Mutations in a nanobody against a RelE/StbE family toxin

The starting design was a 123-residue nanobody that sat across the helices and N-terminal strand of its target, a RelE/StbE family addiction module toxin.

Target sequence: MLKIKQTSQFKKDLKAAIRQNCDLNILEQVIDKLAKQEPLDKKHRDHALTGKLKKYRECHITSDWLLMYQVKEDVLVLSLARLGSHAKLLGM

Starting nanobody: QVQLQESGGGLVQPGGSLRLSCAASGFTFSTNSMNWVRQAPGEGREWVSSISWGGGATYYADSVKGRFTIARDNVKNTLYLLMDSLKSDDTAVYYCARSELFITENPEEFDSWGQGTQVTVSS

In silico complex, binder last:
């Protein structure tokens, strides 16, 4: 099971997401599966990012909410990097 | 004002059981992960267990895994620690703590702490 690290930006994103009614139950289930290195259900559309973000993966919590993360297999860490709407994360 | 109040500690013989409770108020319980941390006299704080916002993910220190069970009731705003097969090493003050993060084993990242309840395991 991976150790879960949360970046400073993810912590800010999480507080905003809670205020904006992100579904924390679904988020919890997704993070737990990622930490256990279990495959996500297809509905989460988990995929690798490209370009400057090629070290990251992205998945859908719901249609409005995306989780950006990195698995660092050499140190057994799941790093939660960003959480936000399509508009917020696409404008990165 | 955030309040966390632990209860259920006491004196117990080795092999015995206790159930700790932590009553929470002053924050939205269901959006906070919850944690148990213990501190023996003269020692640093030791993370014991954590539970995610909805209770679907639970984590334990190796020293307590298989003996302790963390649970939460988001209707009653209460956190629990069921402790079985207690050993003298489990003697400590047990604190509940909350975090706005998903899960962290690092007590420095907890946002609020209770006052603690004493658990003493003696032969």
């Amino acid at each position: 099971m991976l150790k879960i690290k949360q970046t400073s930006q993810f912590k800010k994103d999480l507080k905003a997401a809670i205020r904006q009614n992100c579904d924390l139950n679904i988020l919890e289930q997704v993070i737990d599966k990622l930490a256990k290195q279990e495959p996500l259900d297809k509905k989460h559309r988990d995929h690798a990012l490209t370009g400057k973000l090629k070290k990251y993966r992205e998945c859908h919590i719901t249609s409005d909410w995306l989780l950006m993360y990195q698995v660092k297999e050499d140190v057994l860490v799941l790093s939660l990097a960003r959480l936000g709407s399509h508009a917020k994360l696409l404008g990165m | 004002q955030v309040q966390l109040q632990e209860s259920g500690g006491g004196l117990v013989q080795p092999g015995g059981s206790l159930r700790l409770s932590c009553a929470a108020s002053g924050f939205t319980f269901s959006t906070n992960s919850m944690n148990w941390v213990r501190q023996a006299p003269g020692e640093g704080r030791e993370w014991v267990s954590s539970i995610s916002w909805g209770g679907g993910a639970t984590y334990y220190a190796d020293s307590v895994k298989g003996r302790f069970t963390i649970a939460r009731d988001n209707v009653k705003n209460t956190l629990y620690l069921l402790m079985d097969s207690l050993k003298s090493d489990d003697t400590a003050v047990y604190y509940c703590a909350r975090s706005e993060l998903f899960i962290t084993e690092n007590p420095e990242e907890f946002d609020s702490w209770g006052q603690g309840t004493q658990v003493t395991v003696s032969s």

All structures and mutational effects were predicted computationally, not measured. Numbering runs sequentially along each chain, not by an antibody scheme.

The nanobody's CDR2 gathered around target E28, hydrogen bonding to it through S52 and the loop backbone, while W53 lay against target L14, L24 and L27. In CDR1, T31 rested on target I18 and L24. CDR3 made backbone hydrogen bonds to target Q6 through F102 and I103, and its E100, E105 and E109 paired with target K15, K3 and K11, respectively. Each mutant was made from the running best, initially this design, and only improvements were carried forward.

1. I'd call S52->R a heavy loser for predicted binding. Serine had hydrogen bonded to target E28, and with arginine the nanobody could not be placed reliably. Arginine complements glutamate in charge, so I suspect the trouble was its size.

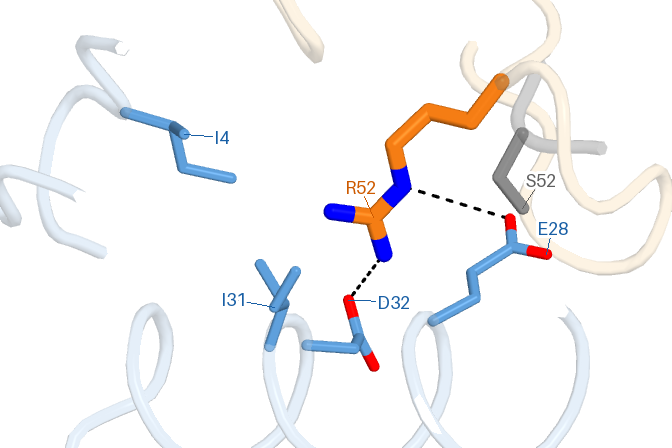
S52->R, with the old side chain gray, the new one orange, and target I4, E28, I31 and D32 blue. Throughout, dashed lines are the polar contacts of just the one model drawn; only those that persist from model to model count as bonds in the text.

2. One would expect the G55->R mutant to bind far more weakly than the running best. Glycine had only grazed target E28, yet no dependable complex emerged without it. The turn may have needed glycine's backbone freedom or lacked room for a long side chain.

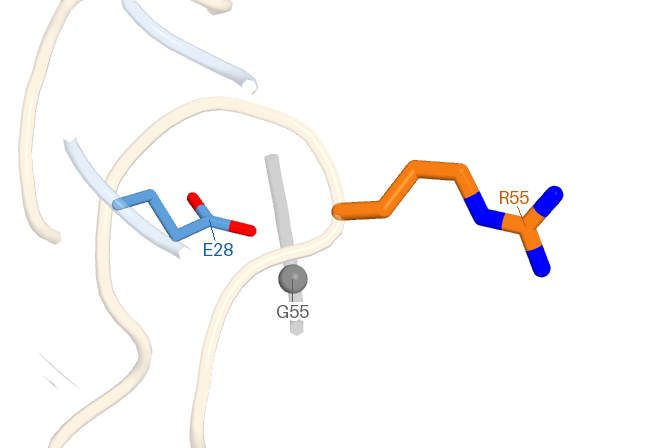
G55->R near target E28, with the mutant laid onto the earlier design's pose.

3. The W53->V mutant was predicted to lose much of its affinity. Tryptophan had spread over target L14, L24, L27 and E28, whereas the mutant found no convincing position. Valine was probably too short to cover that leucine patch.

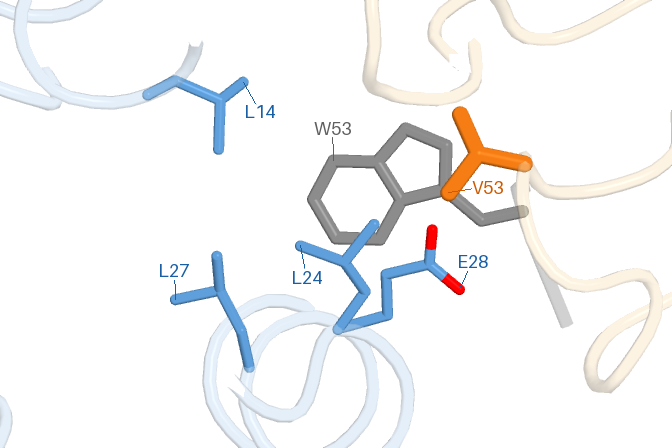
W53->V with target L14, L24, L27 and E28.

4. Once E105->L was introduced, the modelled nanobody bound more loosely. A salt bridge to target K3 gave way to packing against target M1. Elsewhere, CDR3 gained packing on target I4 and Q6, but T31 and W53 left target L24, and E100 parted from target K15. The new packing apparently did not repay those losses.

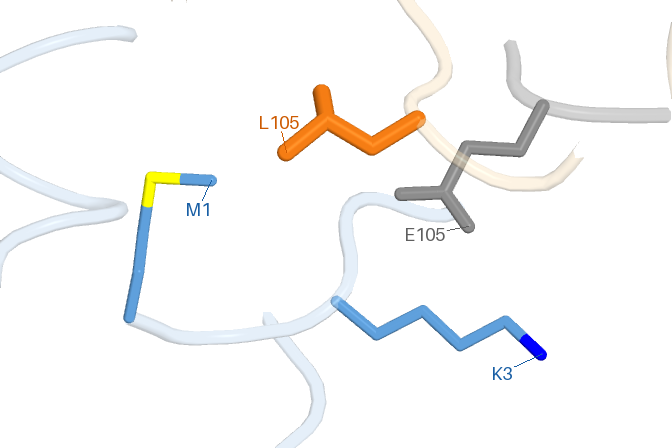
E105->L with target M1 and K3.

5. With S52->Y and A57->N included, the nanobody was expected to fall far short of the running best. The original residues had contacted target E28 and D32, respectively, and the mutant's placement was uncertain. Bulk at 52 was a plausible cause, though the two mutations could not be separated.

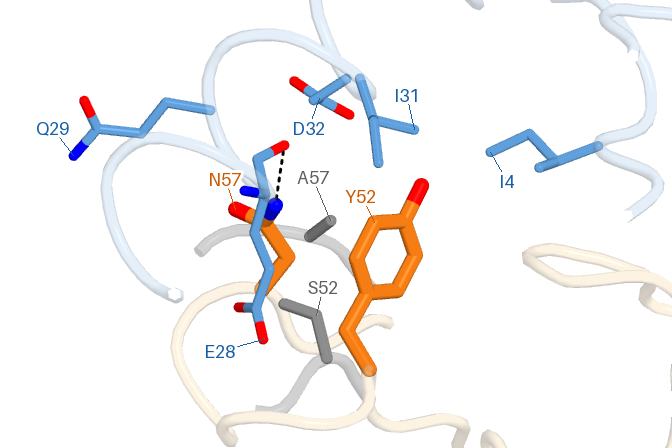
S52->Y and A57->N with target I4, E28, Q29, I31 and D32.

6. I'd count F102->L with E105->G as a major loss for predicted binding. F102 had nestled against target I4, E28 and I31, and E105 had paired with target K3. No trustworthy arrangement remained, which could reflect losing the ring, the charge or both.

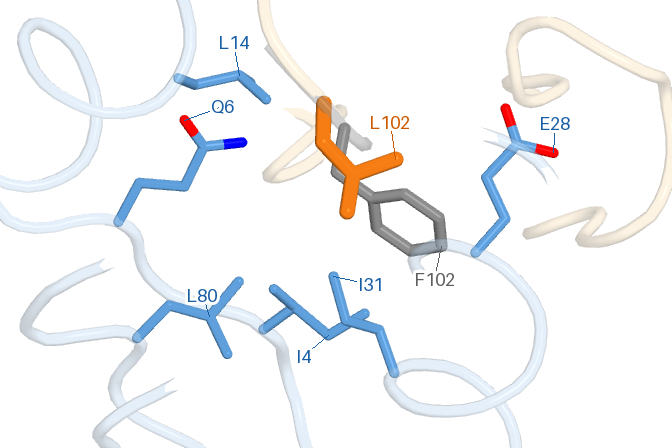
F102->L with target I4, Q6, L14, E28, I31 and L80.

7. One would expect much weaker binding from S52->D than from the running best. The mutant had no well-defined docking. Aspartate is only modestly larger than serine, but it replaced a hydrogen bond donor beside target E28 with a negative charge, so repulsion seemed likely.

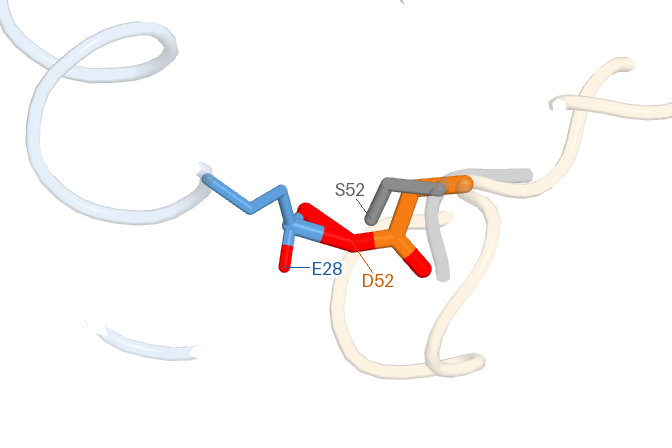
S52->D with target E28.

8. The G56->A mutant was predicted to gain affinity and became the running best. Alanine kept the backbone hydrogen bond to target E28 and added packing against it. The G55 backbone now bonded to that glutamate too, although E100 lost its salt bridge to target K15. The methyl group may have steadied the turn.

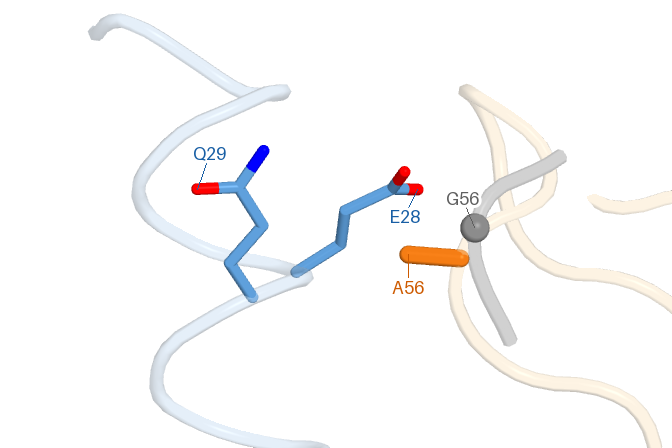
G56->A with target E28 and Q29.

9. Once E105->R was in place, computed binding was far looser. In the running best, E105 only brushed target K3, and arginine only brushed target M1, so the contacts explained little. A positive charge near the target's lysine-bearing strand may have been unfavorable.

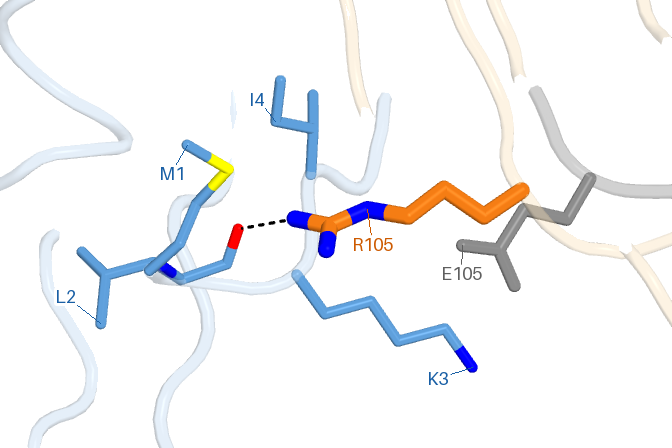
E105->R with target M1, L2, K3 and I4.

10. As long as it carried L101->Q, the nanobody was predicted to trail the running best badly. Leucine had leaned on target K11, whereas glutamine met target K5 in a shifted pose. T31 and W53 traded target L24 for other contacts, and A57 left target D32. Leucine against the lysine's hydrocarbon stem may have helped set the orientation.

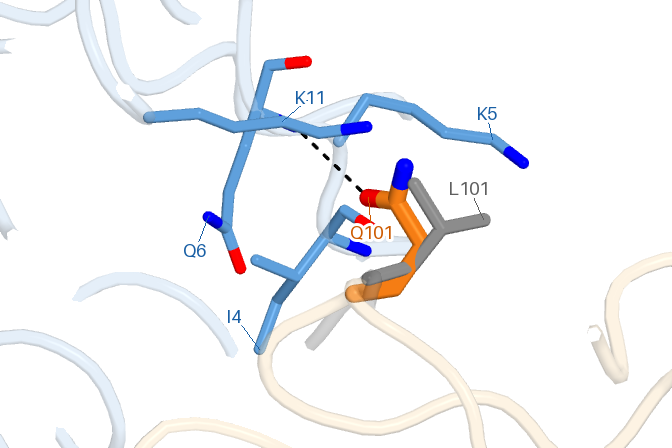
L101->Q with target I4, K5, Q6 and K11, the old binder laid onto the new pose.

11. I'd call S52->H with Y59->F a severe setback for predicted binding. S52 had bonded to target E28 and Y59 had lain against target M1 and I4, but the mutant could not be positioned with confidence. The earlier single mutants pointed toward position 52, without clearing 59.

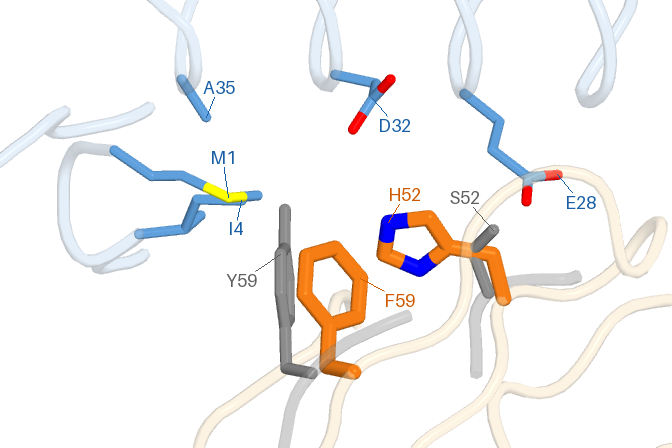
S52->H and Y59->F with target M1, I4, E28, D32 and A35.

12. One would expect A57->V with E100->S to bind more tightly than the running best, and both were carried forward. Valine kept alanine's contact with target D32 and also reached target I4, while residue 100 only skirted target L14, K15 and I18 in either form. W53 and Y59 gained hydrogen bonds to the target backbone at L24 and I4, respectively, and A56 met target D32, though some contact with target E28 was lost. The contacts suggested better filling by valine, but neither mutation was tested alone.

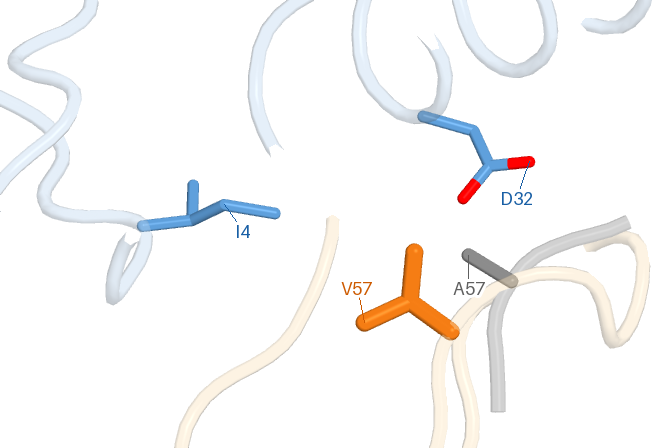
A57->V with target I4 and D32.

13. The mutant combining Y59->W and E105->P was predicted to lose a great deal of affinity. Tryptophan settled on target M1, giving up tyrosine's hydrogen bond to the target I4 backbone. Proline made no lasting contact where glutamate had formed salt bridges with target K3 and K5. Either change could have loosened the hold on that strand.

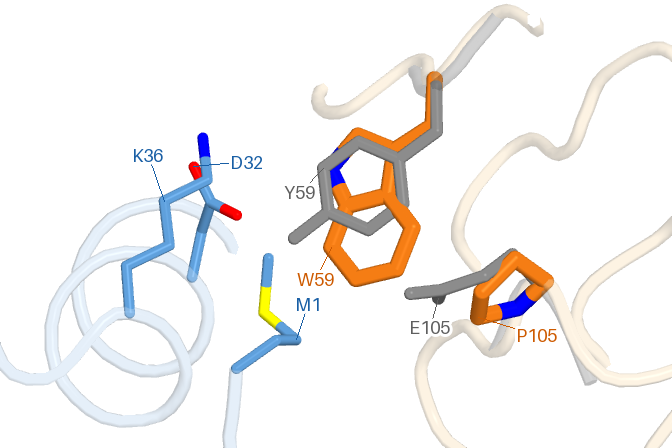
Y59->W and E105->P with target M1, D32 and K36, the old binder laid onto the new pose.

14. Once I103->Q was made, the modelled nanobody bound less tightly. The backbone hydrogen bond to target Q6 disappeared, glutamine scarcely reached target M1, and W53 lost its bond to the target L24 backbone. Branched isoleucine favors an extended backbone and may have kept CDR3 aligned with the strand.

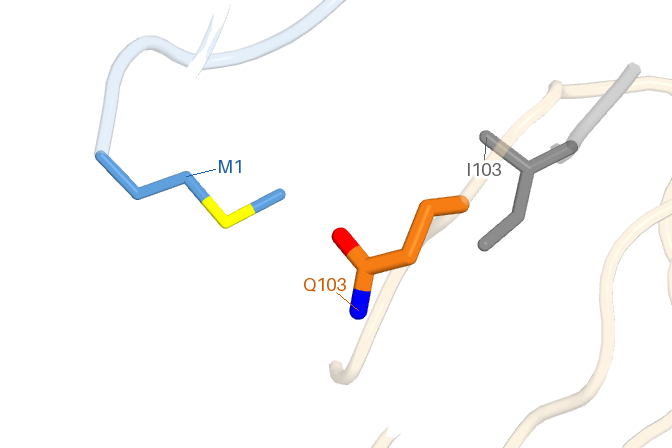
I103->Q with target M1.

15. With W53->F included, the nanobody was predicted to outbind the running best, and took its place. Phenylalanine kept target L14 and L24, gave up packing on target L27 and E28 and the bond to the L24 backbone, and picked up target I18, as did T31. The smaller aromatic ring seemed to fit this hydrophobic patch better.

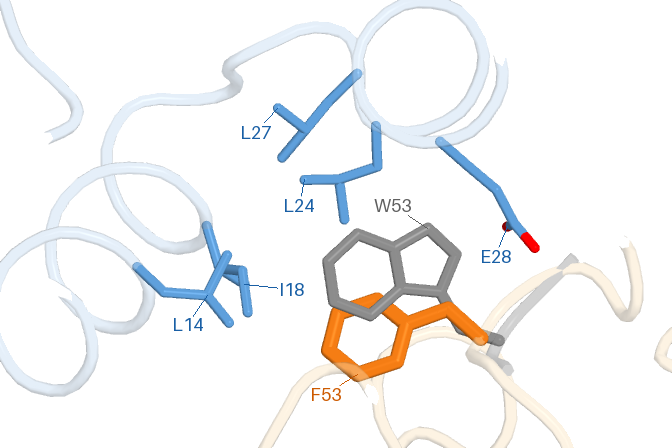
W53->F with target L14, I18, L24, L27 and E28.

16. I'd call S52->R, repeated in this background, a heavy loser for predicted binding again. Serine had still bonded to target E28, and arginine again left the complex poorly defined. The intervening mutations had apparently made no room for it.

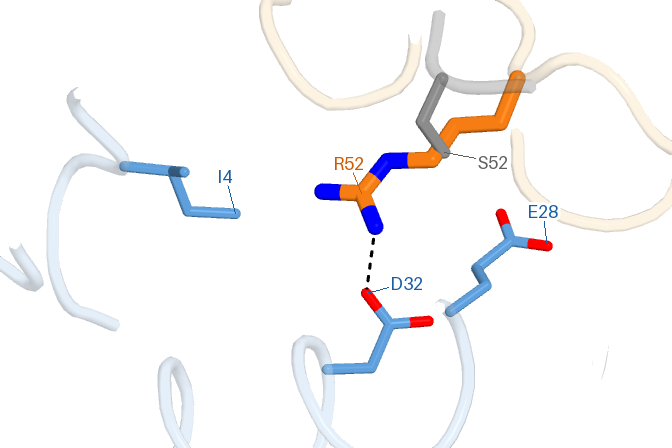
S52->R with target I4, E28 and D32.

17. One would expect T31->D with G55->K to bind far more weakly than the running best. T31 had touched target I18 and L24, and the G55 backbone had bonded to target E28. No credible docking survived, perhaps because of charge against the hydrophobic patch, a long side chain in the turn, or both.

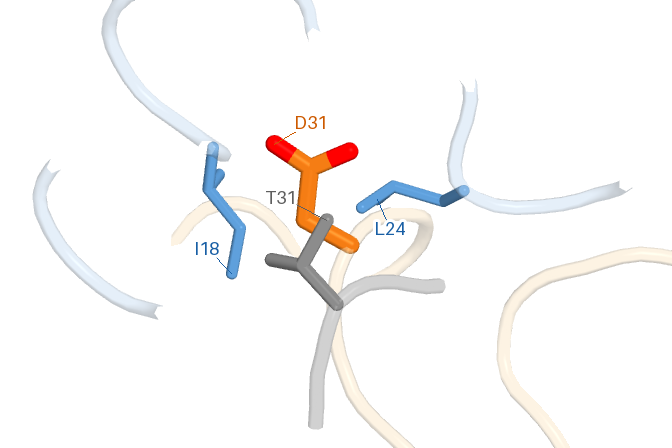
T31->D with target I18 and L24.

18. The G54->K mutant was predicted to lose affinity. Lysine preserved the backbone hydrogen bond to target E28 and added packing on target L24 and E28, but T31 lost target L24 and A56 lost target D32. Accommodating it probably disturbed its neighbors.

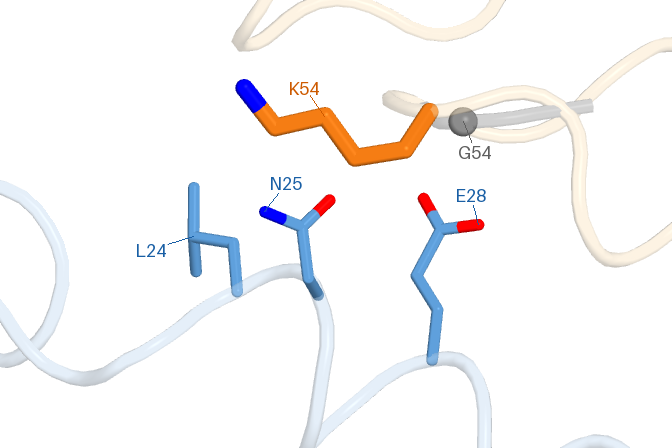
G54->K with target L24, N25 and E28.

The best design overall was mutant 15, carrying G56->A, A57->V, E100->S and W53->F. It was predicted to bind far better than the start, with a confidently modelled interface.

Final nanobody: QVQLQESGGGLVQPGGSLRLSCAASGFTFSTNSMNWVRQAPGEGREWVSSISFGGAVTYYADSVKGRFTIARDNVKNTLYLLMDSLKSDDTAVYYCARSSLFITENPEEFDSWGQGTQVTVSS

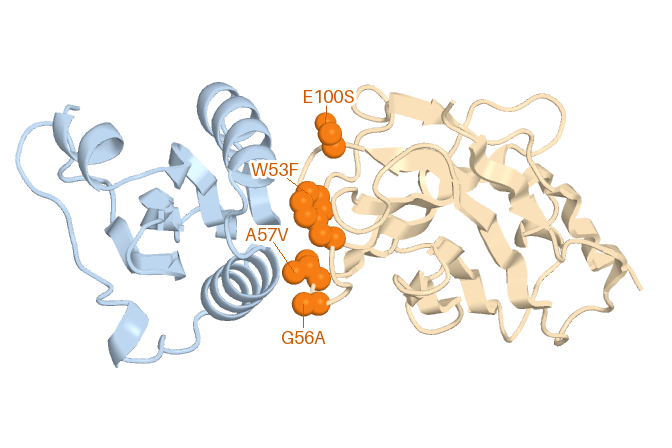
The final complex, with the target pale blue, the nanobody pale orange and side chains that differ from the start as orange spheres.

For this target, the predictions favored a compact CDR2 cradling target E28 through serine at 52 and the backbone of 54 to 56, with glycines at 54 and 55 and alanine at 56. Beside it, the target's L14, I18 and L24 patch suited an aromatic ring at 53, preferably phenylalanine, supported by T31. Valine at 57 and tyrosine at 59 engaged target I4, although those positions, like 31, 100 and 102, were changed only in pairs.

In CDR3, the predictions favored hydrophobic L101, F102 and I103, with backbone bonds to target Q6, and glutamate at 105 facing target K3 and K5. E109 paired with target K11 but was never varied. They argued against bulk or negative charge at 52, long basic side chains at 54 or 55, valine at 53, glutamine at 101 or 103, and removing or reversing the charge at 105.